# Side-chain replacements in a minibinder for a DUF3793 protein

The target was a DUF3793 domain-containing protein from Agathobacter.

Target sequence: MCQEVLEIVCKLNKKNFNLQLALQCAPTITGVKISNLFPMKRQQEEVFRMLFRKSHLHYFRLSDGGETDRVTYLLYRRDELLAYLQKAQVRAFLQSCGYRSYSLGAVLRRFQQRYENYMRGESNEFPHEMGMILGYPVEDVVGFIRNDGQNYLYRGYWKVYDNVTEKKKIFAQYEAAKEELVRLIAANQDIRTIIQKYQNSQVDSAAC

Starting minibinder: MKEILEFALELAEDLSVTKNPYSFDPDDVKELRRLVEEFEKIKDKEEKKKVFEYIKEKFREMIKA

Computed backbone of the complex, before any changes:
């Protein structure tokens, strides 16, 4: 995030659900990332669901929060996530995690169960398929596991173990998406209009 | 100033709830909380400004997660 936009975020100076959404989910909203995790307070669930109902973005509740006042959702682009999960390397990784079905519904339901069990302390095994669901490169997830999160070559949106130059370009795209949405929110644009911009503007700008 | 730091801390705590180990270091939230608490106790204007700039840098790093 460039210094100018960081100052805007600092100056907004209020708890703002739309700013939180932009800071965490702008890459998914704008289409440069397949998915994001979005933690929120339980009171915010209805507002969150209403924002994305009937949009090109899909959501899936991962954690019910249990004794906490927080819940975690996956916000995702359905076709892109499904396509990623069908890649040979990704399927092989999921198979190593015990997956036998690669349909989106089956993957998300199994991940939800494993994530919830880990969060509740009912399992000591972290569900590393989270990296696949978030669209991280397989080599970086494997590198993280092999090195216990140490000895990474670069740290951006994830810990990078290979091809740093290429991953920096991806991170720059994520930063640009965040900066764009933060600027729109700072200009008091309506969040529903912002979401629709990336749903309809891509169709409109692909005019024949 | 104080509202900005409270927002940064709340966002960092929300991120820590996900327990995403690939992009997030739990020690960063602990350090950010410590810095915000220390910032509120600082009386010297110049020292307070230096700590505020350091907190902003830490927040920038965490937003990338």

All structures and outcomes described here came from computation, and none was measured in an assay.

## Lys19 to Pro

Replacing binder Lys19 with Pro appeared to boost predicted binding. In the loop after the first helix, lysine had rested against target Met119 alone. Proline kept that contact, added Tyr115 and Tyr118, and took over a backbone hydrogen bond to Tyr115 from binder Thr18, which now bonded to target Thr72. The compact ring plausibly suited this aromatic patch while stiffening the loop. The variant became the incumbent, the design against which the next was judged.

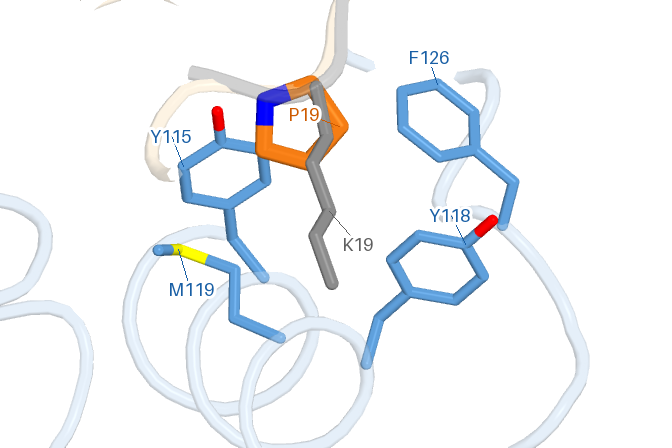
Binder Lys19 to Pro beside target Tyr115, Tyr118, Met119 and Phe126, with the old side chain gray, the new one orange and the target residues blue. Throughout, dashed lines are the polar contacts of just the one model drawn; the text counts only contacts that most of the models share.

## Thr18 to Val

In the model, Thr18 to Val severely impaired recognition of the target. This loop threonine had packed against target Leu37 and Pro39 and hydrogen-bonded to Thr72. Valine, similar in shape but without a hydroxyl, touched all of them yet could not make the bond. Binder Glu10, Glu13 and Val17 also lost contacts with target Arg70 or Thr68. The hydroxyl may therefore have helped to position the end of the first helix. Thr18 was retained.

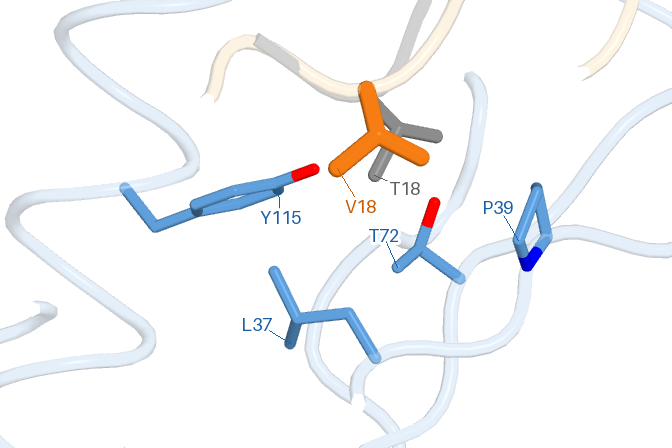
Binder Thr18 to Val, shown with target Leu37, Pro39, Thr72 and Tyr115.

## Ile4 to Phe

Ile4 to Phe was computed to be an affinity-enhancing change. In the incumbent, this isoleucine near the start of the first helix had no stable contact with the target. Phenylalanine reached target Cys10 and Lys15, and binder Lys56 also settled against Cys10. A broad ring can cover both a sulfur atom and the aliphatic part of a lysine, which probably outweighed a few contacts lost elsewhere. Phe4 joined Pro19 in the new incumbent.

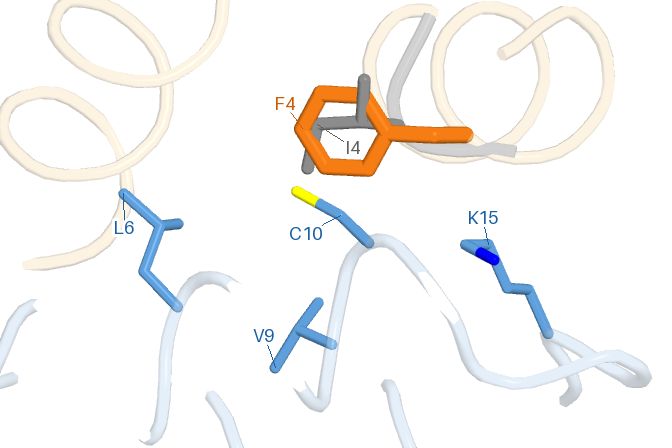
Binder Ile4 to Phe, shown with target Leu6, Val9, Cys10 and Lys15.

## Asp14 to Tyr

With Asp14 replaced by Tyr, predicted binding held steady. From the first helix, aspartate had hydrogen-bonded to target Gln20, touched Pro39 and formed a salt bridge with Arg70. Tyrosine made neither polar bond but lay against the same residues and Met40. Wider packing apparently compensated for the lost polar interactions, which included the bridge from binder Glu10 to Arg70. The incumbent stood.

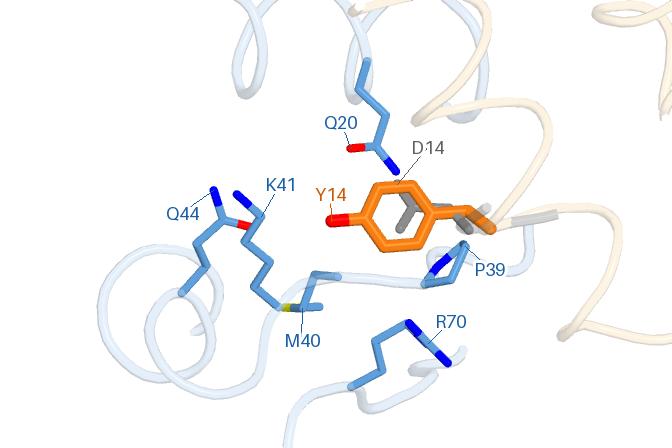
Binder Asp14 to Tyr, shown with target Gln20, Pro39, Met40, Lys41, Gln44 and Arg70.

## Ile63 to Asp

Ile63 to Asp appeared neutral for predicted binding. At the end of the third helix, isoleucine had touched target Met1 and made a backbone hydrogen bond to Lys178. Aspartate preserved both, reached Leu23 and added a salt bridge to Lys178, while binder Asp25 paired with target Arg155 and Lys159. The cost of stripping water from charged groups may have cancelled the value of these pairings. The replacement was not adopted.

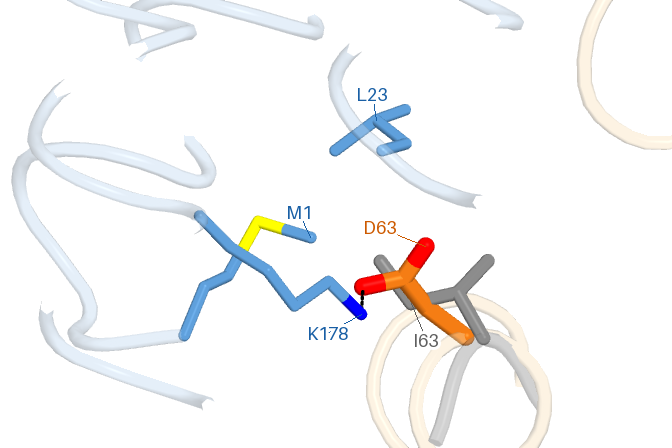
Binder Ile63 to Asp, shown with target Met1, Leu23 and Lys178.

## Pro21 to Ala

According to the model, Pro21 to Ala probably weakened recognition. This loop proline had packed against target Phe126 and Phe144, with its backbone hydrogen-bonded to Lys159. Alanine still touched the aromatic rings, but that bond disappeared, as did the backbone bond from binder Pro19 to target Tyr115. These losses suggested that proline held the loop in a shape that presented its backbone to the target. Pro21 stayed.

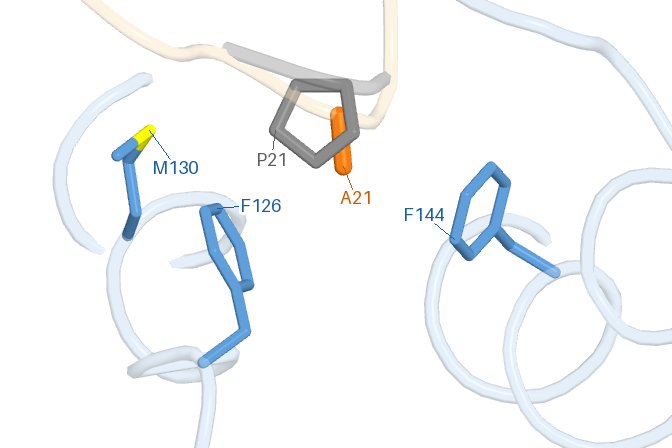
Binder Pro21 to Ala, shown with target Phe126, Met130 and Phe144.

## Glu53 to Asp

Glu53 to Asp was an affinity-neutral change in the prediction. In the third helix, glutamate had placed its negative charge close to target Glu7. The shorter aspartate withdrew and made no lasting target contact. Since separating the like charges brought no benefit, their repulsion had probably been mild. The incumbent kept Glu53.

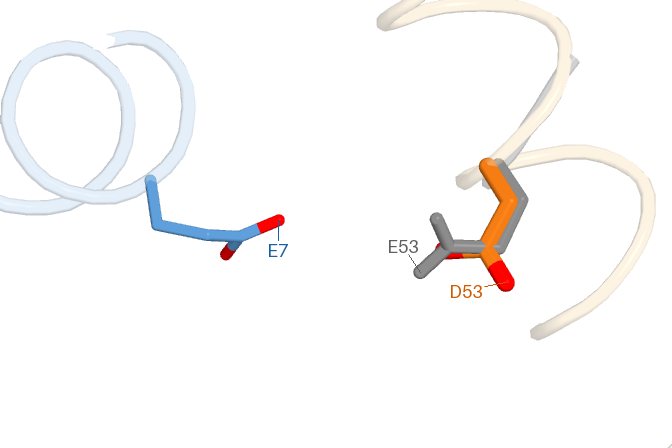
Binder Glu53 to Asp, shown with target Glu7.

## Leu11 to Phe

When Leu11 was changed to Phe, modelled binding remained about level. Leucine, in the middle of the first helix, had leaned on target Gln20, whereas phenylalanine leaned on Gln24. The larger ring thus exchanged one polar neighbour for another, and seemingly found no hydrophobic pocket to reward its size. Leu11 was kept.

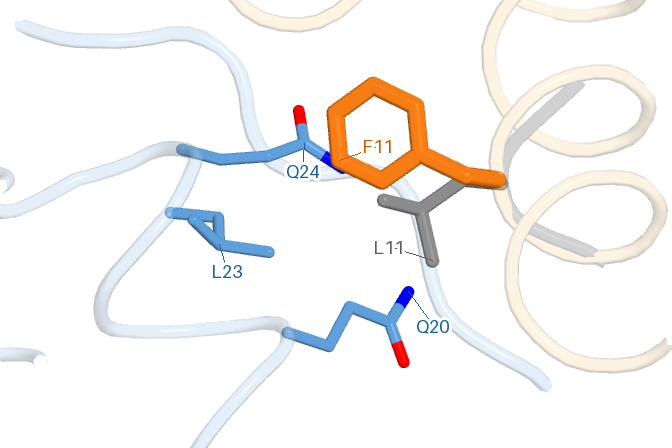
Binder Leu11 to Phe, shown with target Gln20, Leu23 and Gln24.

## Phe4 to Met

Phe4 to Met appeared to compromise predicted binding. Methionine held neither of the ring's contacts with target Cys10 and Lys15, and binder Phe7, a turn along the helix, also lost Lys15. New polar contacts from binder Ser23 and Asp25 did not make up the difference. With both isoleucine and methionine faring worse than phenylalanine, the site seemed to need a flat, rigid surface as well as hydrophobicity. Phe4 remained.

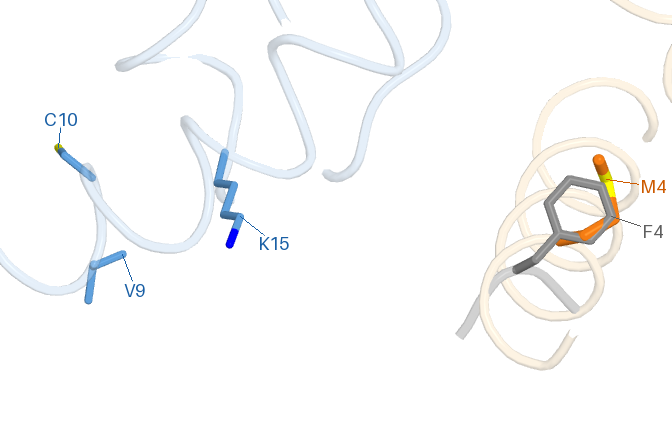
Binder Phe4 to Met, shown with target Val9, Cys10 and Lys15.

## Ile63 to Thr

The model indicated that Ile63 to Thr probably enhanced recognition. Threonine retained isoleucine's contact with target Met1 and its backbone bond to Lys178, and added a side-chain hydrogen bond to that lysine. In the same helix, binder Phe59 gained target Leu23 and binder Arg60 gained packing on Met1. Threonine may have succeeded where aspartate merely broke even because it offered a polar partner without a full charge, while keeping a branched shape. Thr63 was carried forward with Phe4 and Pro19.

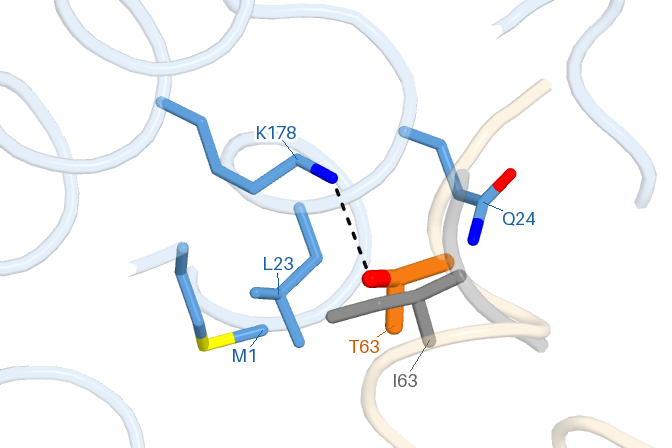
Binder Ile63 to Thr, shown with target Met1, Leu23, Gln24 and Lys178.

## Lys64 to Phe

Lys64 to Phe was predicted to be an affinity-reducing change. Just beyond the third helix, lysine had lain against target Tyr157. Phenylalanine kept that contact and added Gly156, with nothing lost elsewhere, so the contacts did not explain the decline. The incumbent retained Lys64.

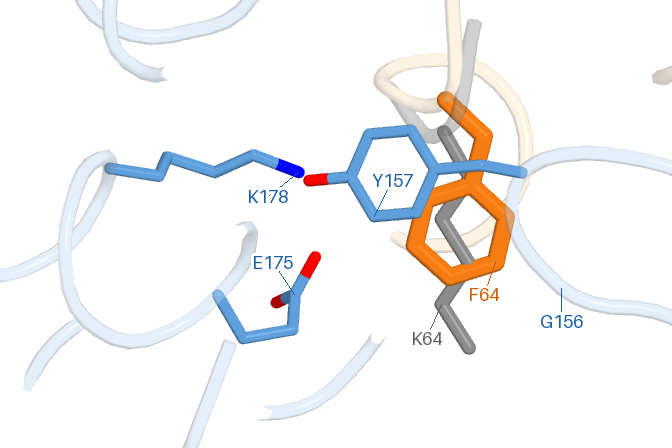
Binder Lys64 to Phe, shown with target Gly156, Tyr157, Glu175 and Lys178.

## Arg60 to Gln

After Arg60 was replaced by Gln, computed binding hardly moved. From the third helix, arginine had hydrogen-bonded to the backbone of target Met1 and packed against Met1 and Leu6. Glutamine preserved the bond and the Leu6 contact, although it gave up the packing on Met1. A fairly long hydrogen-bond donor thus seemed sufficient, with or without a positive charge. Arg60 stayed in place.

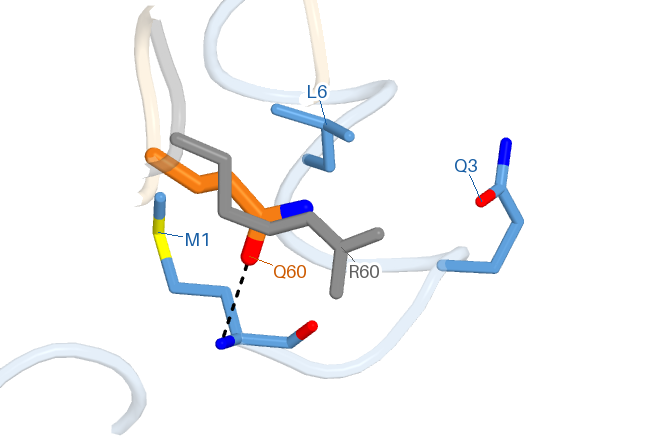
Binder Arg60 to Gln, shown with target Met1, Gln3 and Leu6.

## Asp28 to Glu

Asp28 to Glu appeared to make no difference to predicted binding. Both acids formed a salt bridge from the second helix to target Arg155, and no other contact changed. The flexible arginine could presumably meet a carboxylate at either length. The incumbent was unchanged.

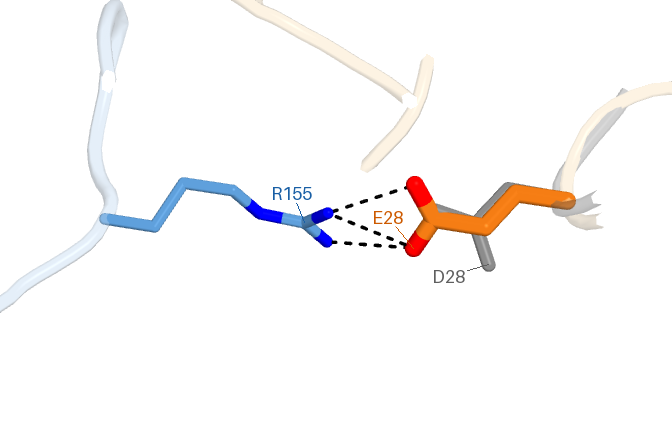
Binder Asp28 to Glu, shown with target Arg155.

## Asp14 to Asn

In the model, Asp14 to Asn probably left recognition intact. Asparagine kept the hydrogen bond to target Gln20 and the contact with Pro39, and it exchanged the salt bridge to Arg70 for a hydrogen bond. Together with the tyrosine variant, this implied that position 14 needed no negative charge so long as its side chain still engaged these residues. Asp14 was retained.

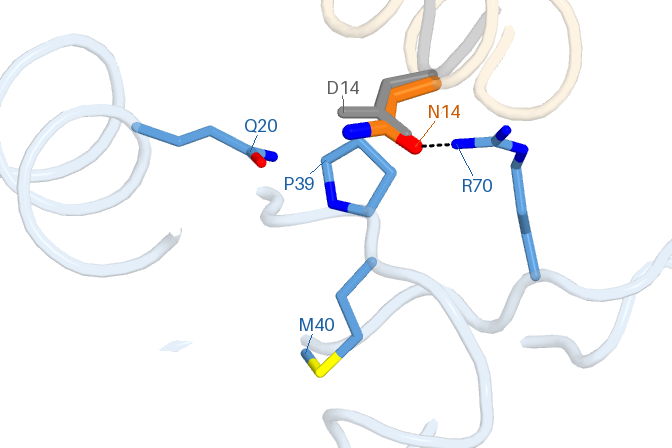
Binder Asp14 to Asn, shown with target Gln20, Pro39, Met40 and Arg70.

## Glu10 to Pro

Glu10 to Pro caused a large reduction in predicted affinity. Glutamate had formed salt bridges from the first helix to target Lys41 and Arg70, whereas proline made no persistent contact. Along the helix, binder Phe4 lost target Lys15, Glu13 lost Arg70, and Asp14 lost its bond to Gln20. Proline lacks the amide hydrogen that a helix interior requires, so distortion probably compounded the loss of charge, although this variant could not separate the two effects. Glu10 was kept.

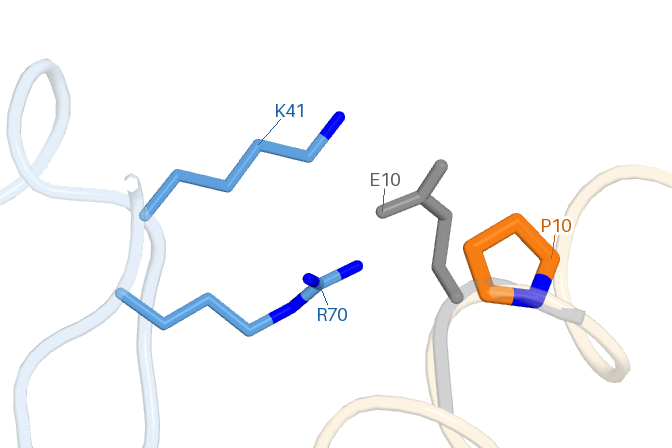
Binder Glu10 to Pro, shown with target Lys41 and Arg70.

## What the target favored

The best design combined Ile4 to Phe, Lys19 to Pro and Ile63 to Thr. It was predicted to bind far better than the starting minibinder, with a confidently modelled interface.

Final minibinder: MKEFLEFALELAEDLSVTPNPYSFDPDDVKELRRLVEEFEKIKDKEEKKKVFEYIKEKFREMTKA

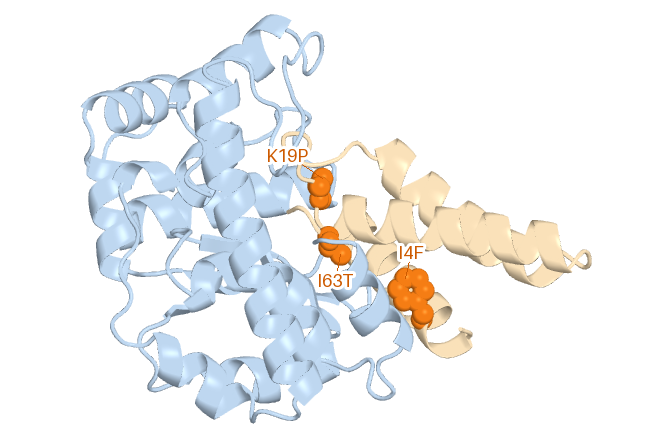
The whole final complex, with the target pale blue, the binder pale orange and the side chains that differ from the start as orange spheres.

Along the binder's first helix, the predictions favored an aromatic ring at position 4 against target Cys10 and Lys15, and glutamate over proline at position 10, facing Lys41 and Arg70. Binder Phe7 lay against target Lys15, Leu19, Gln20 and Leu23, but was never varied.

In the following loop, they favored a hydroxyl at position 18 for target Thr72, and prolines at 19 and 21, the former against Met119 and the latter against Phe126 and Phe144. Binder Tyr22, also untested, sat among target Phe126, His128, Tyr136, Val141 and Phe144. At the end of the third helix, a small, uncharged hydrogen-bonding side chain at position 63 best suited target Met1 and Lys178.

Binder positions 11, 14, 28, 53 and 60 tolerated the replacements tried, and extra salt bridges or packing did not reliably improve predicted binding. The predictions argued against losing the ring at 4, the hydroxyl at 18 or the proline at 21, against phenylalanine at 64, and strongly against a proline in the middle of the first helix.